Engineer: The target is an HTH rpiR-type domain-containing protein, possibly just one domain of it. The site is a mostly helical face plus the chain's ends, and we start from a 90-residue minibinder.

Target: MFLKNLKQHYDRLSVNEQEVIDYLMRQKEIESLTLKTISNELFISSSTVIRACKKLGYQTYNELRYDLRLSKELKKIKPS

Starting binder: DDDEEDRREKRRLKRLMRRFNKLMDEAEDGMDAAEERVDELRERKEKGEADEEEDEELDILRFLIAFLNDFAYQAFENWRRALRRVRRLQ

Structure prediction before any mutation:
């Protein structure tokens, strides 16, 4: 669960690694965001993005993206 | 003096961070409990045992889960803001 991983690991991220995670949290939609697009947008290396993911407990960026997308979809749930 | 004010402010910020961590924990516990009840109600509905009150409860629980999720992320934002202020005082 993305929030639990944030809570446990965020303060261990470097400044650039935190910038990556903060950027992803701000986006309304993340399915189109690749390592390349993130790296280009933030002027941060792809290995920094990968390290941020691993420090949060994910094996890959795609794992993080999947978990973060689920969290964002939860914000859209309303009582019927 | 300035050094003493900085140490005092750092202690205050760290106390706030602990409080926000606790709020996040409590929200997560509430979401887990609500999701467990949602699972129970879904099973009863699949068996044809649900009634109108249980359908209403399911709607309320879904709203509660969404509310707690949003609350927990706002608590995280405040925790992050405090962390950055602590780091600026170093």
């Amino acid at each position: 669960m993305f929030l639990k991983n944030l809570k446990q690991h965020y303060d261990r991220l470097s400044v650039n690694e935190q910038e990556v995670i903060d950027y992803l949290m701000r986006q309304k939609e993340i399915e189109s965001l690749t390592l390349k697009t993130i790296s280009n947008e933030l002027f941060i290396s792809s290995s920094t993005v990968i390290r941020a993911c691993k420090k949060l407990g994910y094996q890959t960026y795609n794992e993080l993206r999947y978990d973060l997308r689920l969290s964002k979809e939860l914000k859209k749930i309303k009582p019927s | 003096d300035d050094d003493e004010e900085d140490r005092r402010e750092k202690r205050r910020l760290k106390r706030l961070m602990r409080r926000f961590n606790k709020l996040m924990d409590e929200a997560e516990d509430g979401m887990d409990a609500a999701e467990e009840r949602v699972d129970e109600l879904r099973e009863r509905k699949e068996k044809g045992e649900a009634d109108e009150e249980e359908d209403e409860e399911l709607d309320i629980l879904r709203f509660l889960i969404a509310f707690l999720n949003d609350f927990a992320y706002q608590a995280f934002e405040n925790w992050r803001r405090a962390l950055r202020r602590v780091r600026r005082l170093q």

Analyst: The structures are predictions, and every binding outcome is computed from their interfaces rather than measured. The binder's first helix sits by target K7, while its second runs from target P79 past L3 and M25 to Y10 and D22.

Engineer: Mutations are always in the binder, and the residues they touch are the target's. Take F63Y/W79Y/R84Q. F63 rests on P79, W79 covers Y10 and D11, and R84 hydrogen-bonds to Y10 and pairs with D22. Which way would binding move?

Analyst: Probably nowhere. Y63 keeps P79, while Y79 and Q84 only graze the target. Binder E28 and D32 pick up target K4, perhaps compensating. The parent sequence stays.

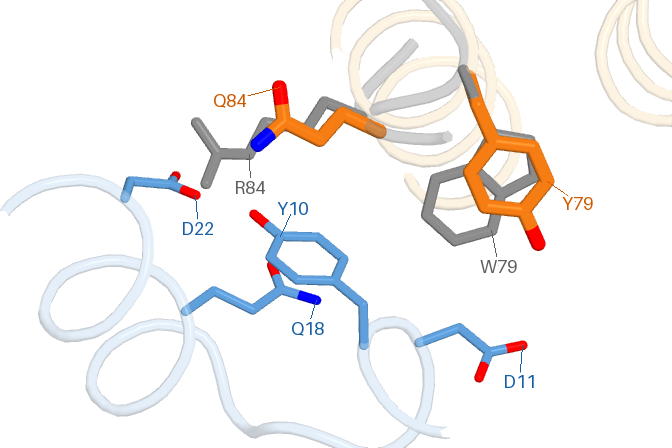
R84Q and W79Y near target Y10, D11, Q18 and D22, with old side chains gray, new ones orange and target residues blue. The close-ups each come from a single predicted structure, whose polar contacts are dashed; the text counts only contacts that most of the models share.

Engineer: In I65R/Y73Q/R84V, I65 grazes L74, R84 has those polar contacts, and Y73 lies against F2, L3 and M25 while hydrogen-bonding to S71. What affinity change is expected?

Analyst: A large predicted decrease, with no reliable bound structure. Glutamine probably cannot cover that hydrophobic patch as a ring does, though valine also gives up the salt bridge.

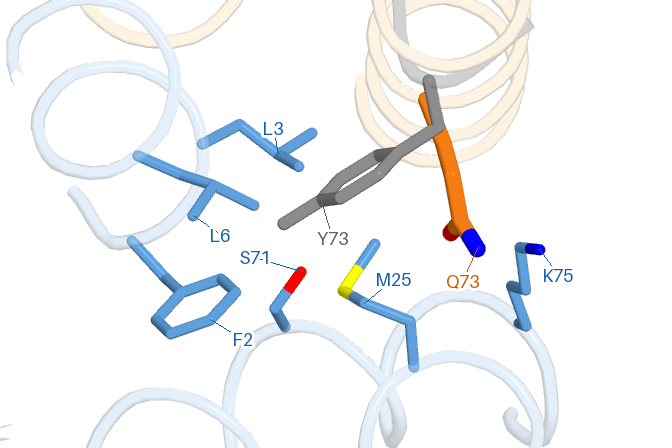
Y73Q beside target F2, L3, M25 and S71.

Engineer: R62 brushes I77, A66 sits against it, and Y73 occupies that patch. What would you expect from R62K/A66G/Y73R?

Analyst: Expect much weaker binding; no convincing complex emerges. Arginine puts charge among nonpolar groups, and glycine tends to loosen a helix, so either could contribute.

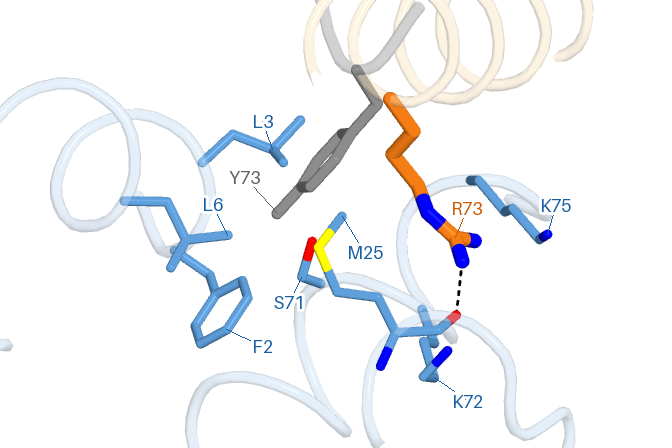
Y73R beside target F2, L3, M25 and S71.

Engineer: Would E28R/I65A/R87I be a gain or a loss? E28 touches M1 and pairs with K7, I65 skims L74, and R87 hydrogen-bonds to D11's backbone.

Analyst: A large predicted loss, with the binder's placement uncertain. Arginine facing target K4 and K7 may be repelled, and isoleucine's side chain cannot hydrogen-bond.

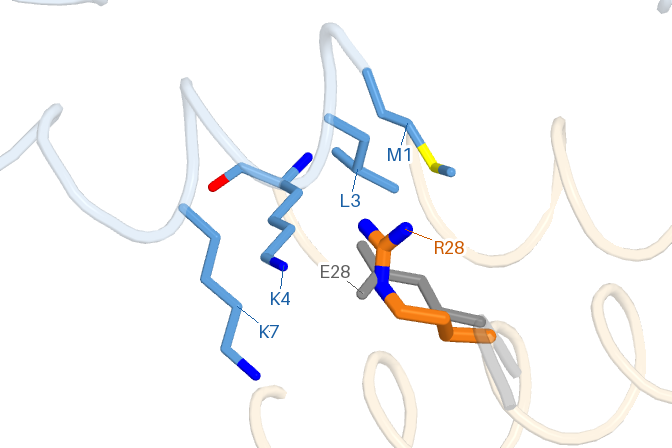
E28R near target M1, L3, K4 and K7.

Engineer: N21 hardly reaches K7, and F63 rests on P79. Does N21D/F63P hurt?

Analyst: No, predicted binding is essentially unchanged. D21 forms a salt bridge with K7, while P63 leaves P79 and only brushes I77. These may cancel, and we keep the parent sequence.

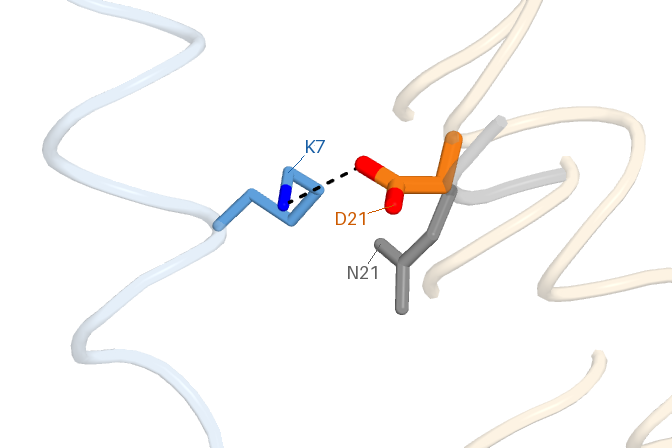
N21D beside target K7.

Engineer: Consider D59T/A72E/L83T/R87E. D59 has no lasting contact, A72 grazes L3, L83 lies on Y10 and D11, and R87 bonds to D11's backbone. Where would binding go?

Analyst: Sharply downward, most likely, and no dependable arrangement appears. Glutamates beside hydrophobic L3 and acidic D11 both look unfavorable, and threonine offers Y10 less surface.

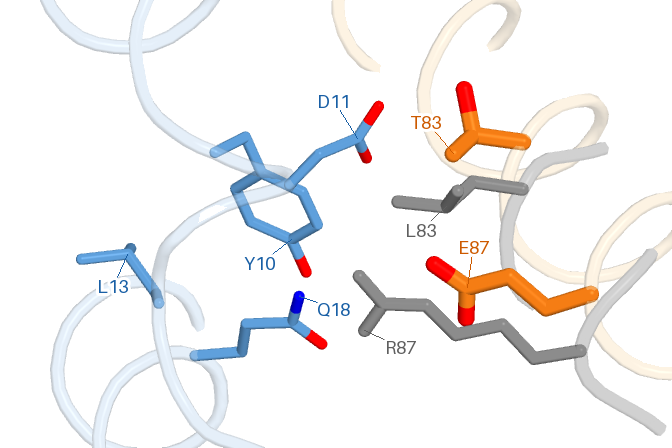
R87E and L83T near target Y10, D11 and Q18.

Engineer: In D25E/N69L/A72N, D25 pairs with K7, N69 leans on L74, and A72 skims L3. What is the expected change?

Analyst: A predicted decrease, without a trustworthy complex. Polar asparagine may suit L3 poorly, but these mutations cannot be separated.

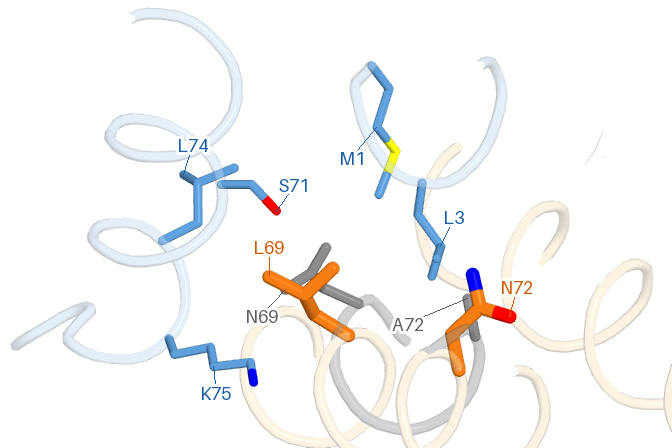
N69L and A72N near target L3, S71, L74 and K75.

Engineer: What would you expect from R62N/F76K? R62 is marginal at I77, and F76 nestles against L6, Y10 and M25.

Analyst: Expect far weaker binding, with no settled placement. F76K is the likelier cause, since it replaces a ring with a charge in a hydrophobic hollow.

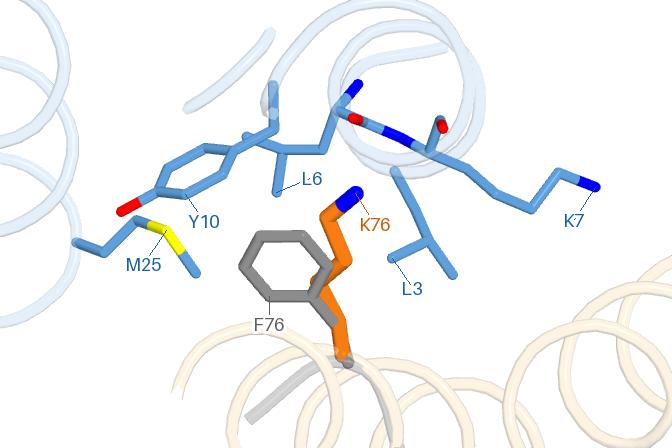
F76K, laid onto the earlier design's pose, beside target L6, Y10 and M25.

Engineer: Is A66S/L83F/V86A/R87Q a gain or a loss? A66 touches I77, L83 covers Y10 and D11, V86 has no regular partner, and R87 bonds to D11's backbone.

Analyst: A predicted gain, making this the parent sequence. S66 keeps I77 and hydrogen-bonds to L74's backbone, F83 retains Y10 and D11, and Q87 bonds to Q18. Binder R84 also moves its hydrogen bond from Y10 to Q18. A small hydroxyl plausibly suits exposed backbone, though the credit belongs to the set.

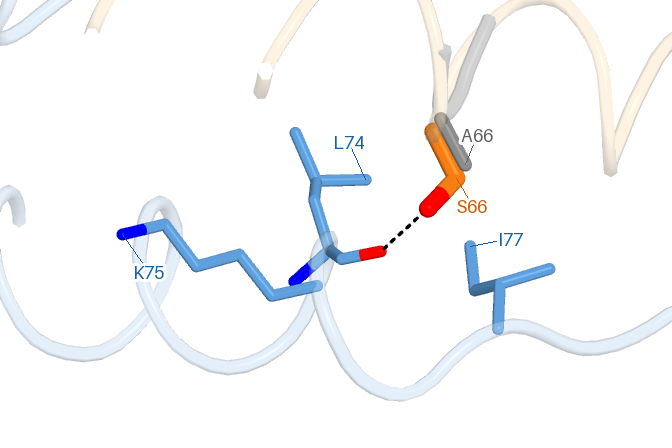
A66S beside target L74, K75 and I77.

Engineer: Does R62L/F63Y hurt? R62 still brushes I77, and F63 still rests on P79.

Analyst: No, modelled binding holds about level. L62 stays peripheral, and Y63 adds K78 to its P79 contact. This edge seems tolerant, and neither mutation is kept.

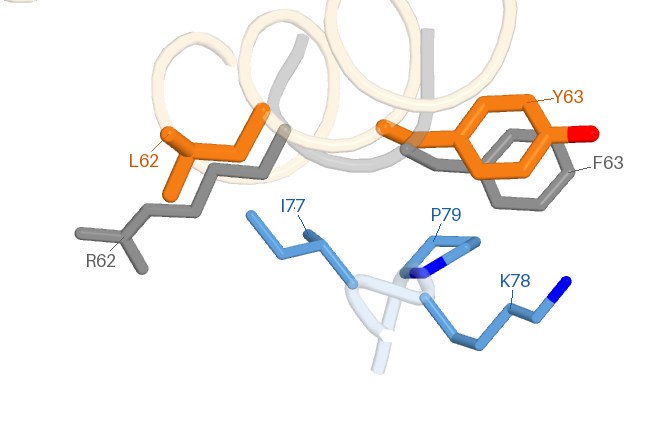
F63Y and R62L near target I77, K78 and P79.

Engineer: N69 leans on L74, and R84 now bonds to Q18 and pairs with E19 and D22. Which direction would N69V/R84Q move binding?

Analyst: Upward, most likely, and both mutations carry forward. V69 touches L74 and K75, whose nonpolar carbons should suit valine. Q84 trades salt bridges for hydrogen bonds to Y10, Q18 and D22. It made little contact in the earlier design containing W79Y, so its neighbors may matter.

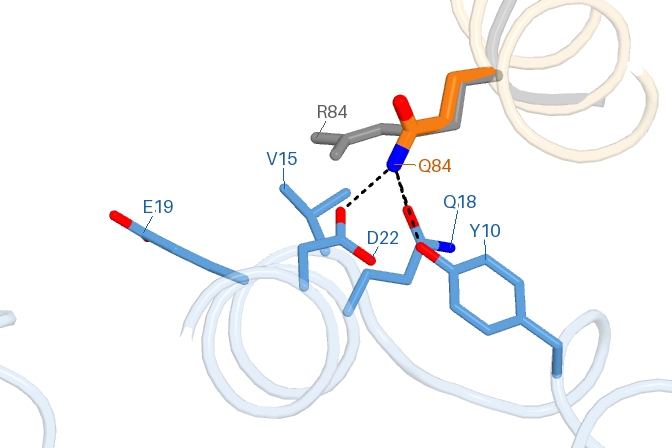
R84Q among target Y10, Q18, E19 and D22.

Engineer: What affinity change is expected for A72I/F76Y? A72 grazes L3, and F76 contacts L3, L6, Y10 and M25.

Analyst: A large predicted decrease, with no credible docking. Isoleucine may crowd L3, or tyrosine may bury its hydroxyl without a partner. Even modest additions could be costly here.

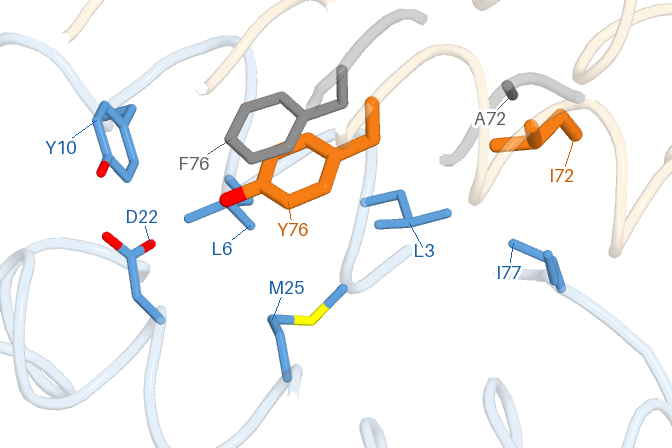
F76Y and A72I near target L3, L6, Y10 and M25.

Engineer: E28 now pairs with K4 and K7, F63 touches K78 and P79, and E77 skims M25. What would you expect from E28L/F63Y/E77N?

Analyst: Expect stronger binding, probably; this becomes the parent sequence. L28 lies against L3 and K4, Y63 keeps P79, and N77 stays marginal. Binder M24 also reaches L3, and N21 bonds to K7. Covering L3 may outweigh the lost salt bridges, though leucine is not tested alone.

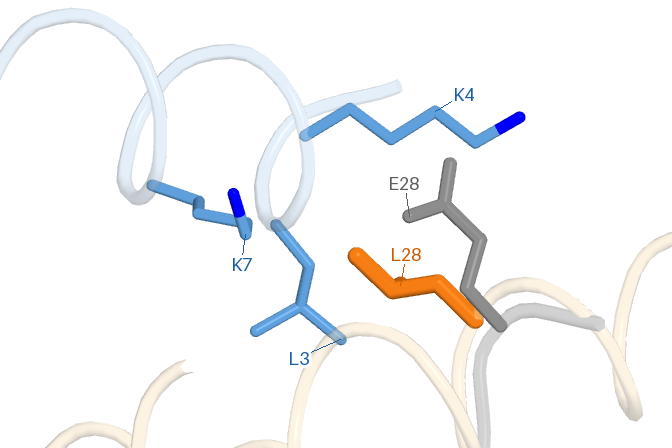
E28L beside target L3, K4 and K7.

Engineer: Would D25K/R62L/Y73N be a gain or a loss? D25 pairs with K7, R62 brushes I77, and Y73 contacts F2, L3, M25, S71 and K75.

Analyst: A predicted loss. L62 settles on I77, but K25 loses the salt bridge and N73 retains only L3. R62L was tolerated earlier, which points toward the missing ring, lysine facing lysine, or both.

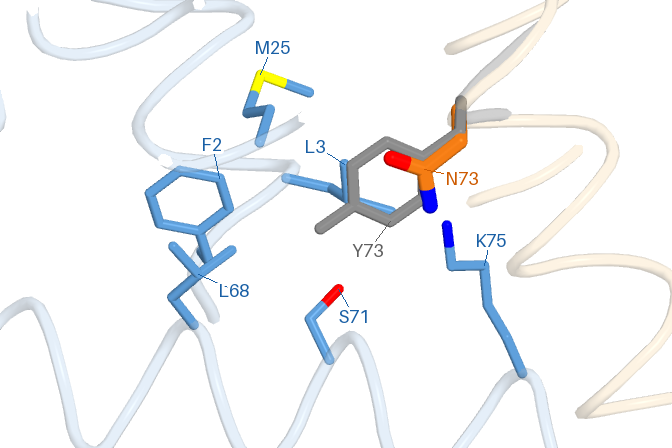
Y73N near target F2, L3, M25, S71 and K75.

Engineer: Does R62K/S66Q/F76H/F83A hurt? R62 skims I77, S66 now bonds to the backbone of L74, K75 and I77, F76 sits on L6, Y10 and M25, and F83 covers Y10 and D11.

Analyst: Yes, predicted binding falls steeply. K62 and A83 lose steady contact, and Q66 shifts its backbone bonds to I77 and K78. H76 keeps the same neighbors but is more polar. Poorer hydrophobic coverage around Y10 is a plausible cause.

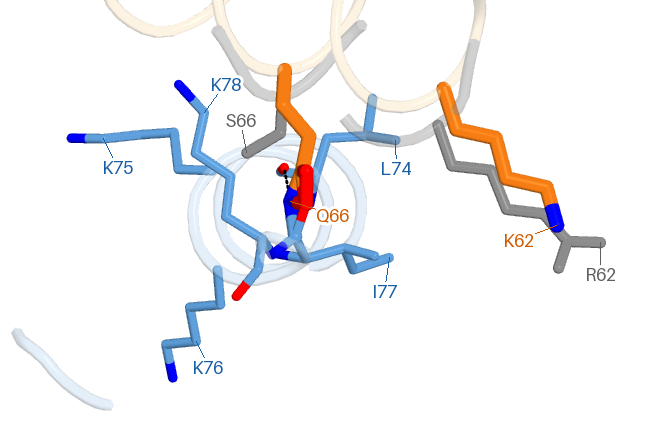
S66Q and R62K near target L74, K75, I77 and K78.

Engineer: In R62L/F76W/Q87G, R62 and F76 start as before, and Q87 bonds to Q18. Which way would binding move?

Analyst: Downward, most likely. L62 remains marginal and W76 adds L3, but G87 loses Q18. Binder Q84 also loses its Q18 bond, and R80 packs less against D22. The larger ring may displace the helix, or glycine may fray its end.

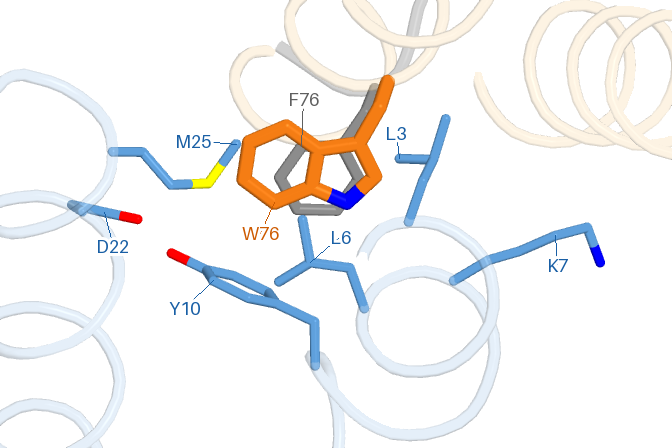
F76W beside target L3, L6, Y10 and M25.

Engineer: What change is expected for Y63A/V69A/Y73E/R80N? Y63 rests on P79, V69 on L74 and K75, and Y73 on its patch, while R80 touches Y10 and pairs with D22.

Analyst: A large predicted decrease, leaving no reliable complex. Side chains shrink along the helix and an acid faces the hydrophobic patch, so several losses probably combine.

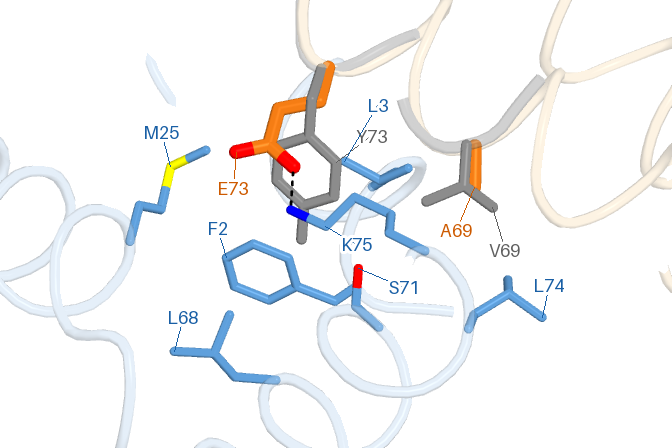
Y73E and V69A near target F2, L3, M25, L74 and K75.

Engineer: N21 bonds to K7, D25 pairs with it, and M31 touches M1. What would you expect from N21S/D25E/M31L?

Analyst: Expect stronger binding, probably, and the mutations are kept. S21 preserves the hydrogen bond, E25 lies against K7 without the salt bridge, and L31 only grazes M1. Binder L28 gains K7 and A72 gains L3. Closer seating may help, but the mutated residues' own contacts do not explain the gain.

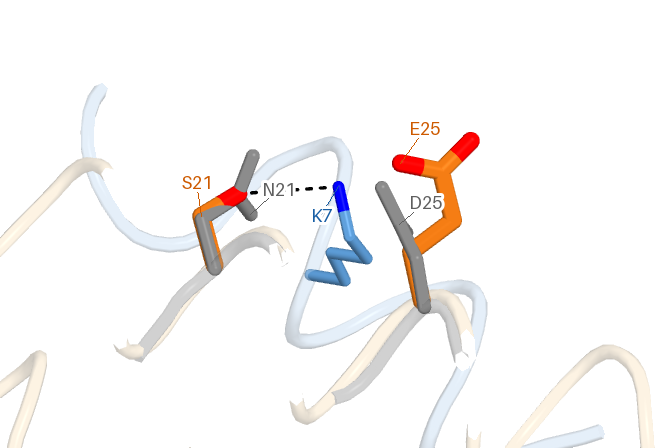
D25E and N21S beside target K7.

Engineer: Which design is best overall?

Analyst: That last one, with a confident modelled interface and far better predicted binding than the start.

Its sequence is: DDDEEDRREKRRLKRLMRRFSKLMEEALDGLDAAEERVDELRERKEKGEADEEEDEELDILRYLISFLVDFAYQAFNNWRRAFQRAQRLQ

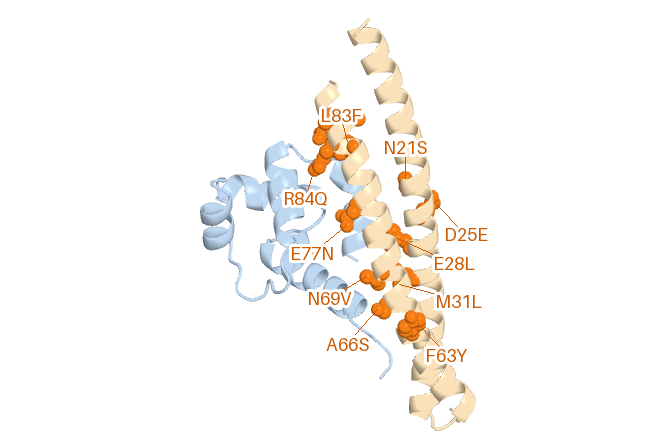
The final complex, with the target pale blue, the binder pale orange and side chains that differ from the start as orange spheres.

Engineer: So what does this target want from a binder?

Analyst: The predictions favor a hydrophobic center: binder Y73 on target F2, L3 and M25, with its hydrogen bond to S71, and binder F76 on target L6, Y10 and M25. Every design replacing either ring fares worse, even with another aromatic at 76, although other mutations always come along. The same holds for enlarging binder A72.

Around that center, they favor binder W79 and F83 over target Y10 and D11, R80 paired with target D22, and glutamines at 84 and 87 bonding to target Q18. Binder S66 suits the backbone around target L74 to I77, with compact, nonpolar V69 alongside. On the first helix, binder M24 and L28 cover target L3, S21 bonds to target K7, and D32 pairs with target K4.

Binder positions 62 and 63 look tolerant. The predictions argue against charged or small polar replacements in the center, positive charges facing target K4 and K7, and shrinking the side chains that cover target Y10.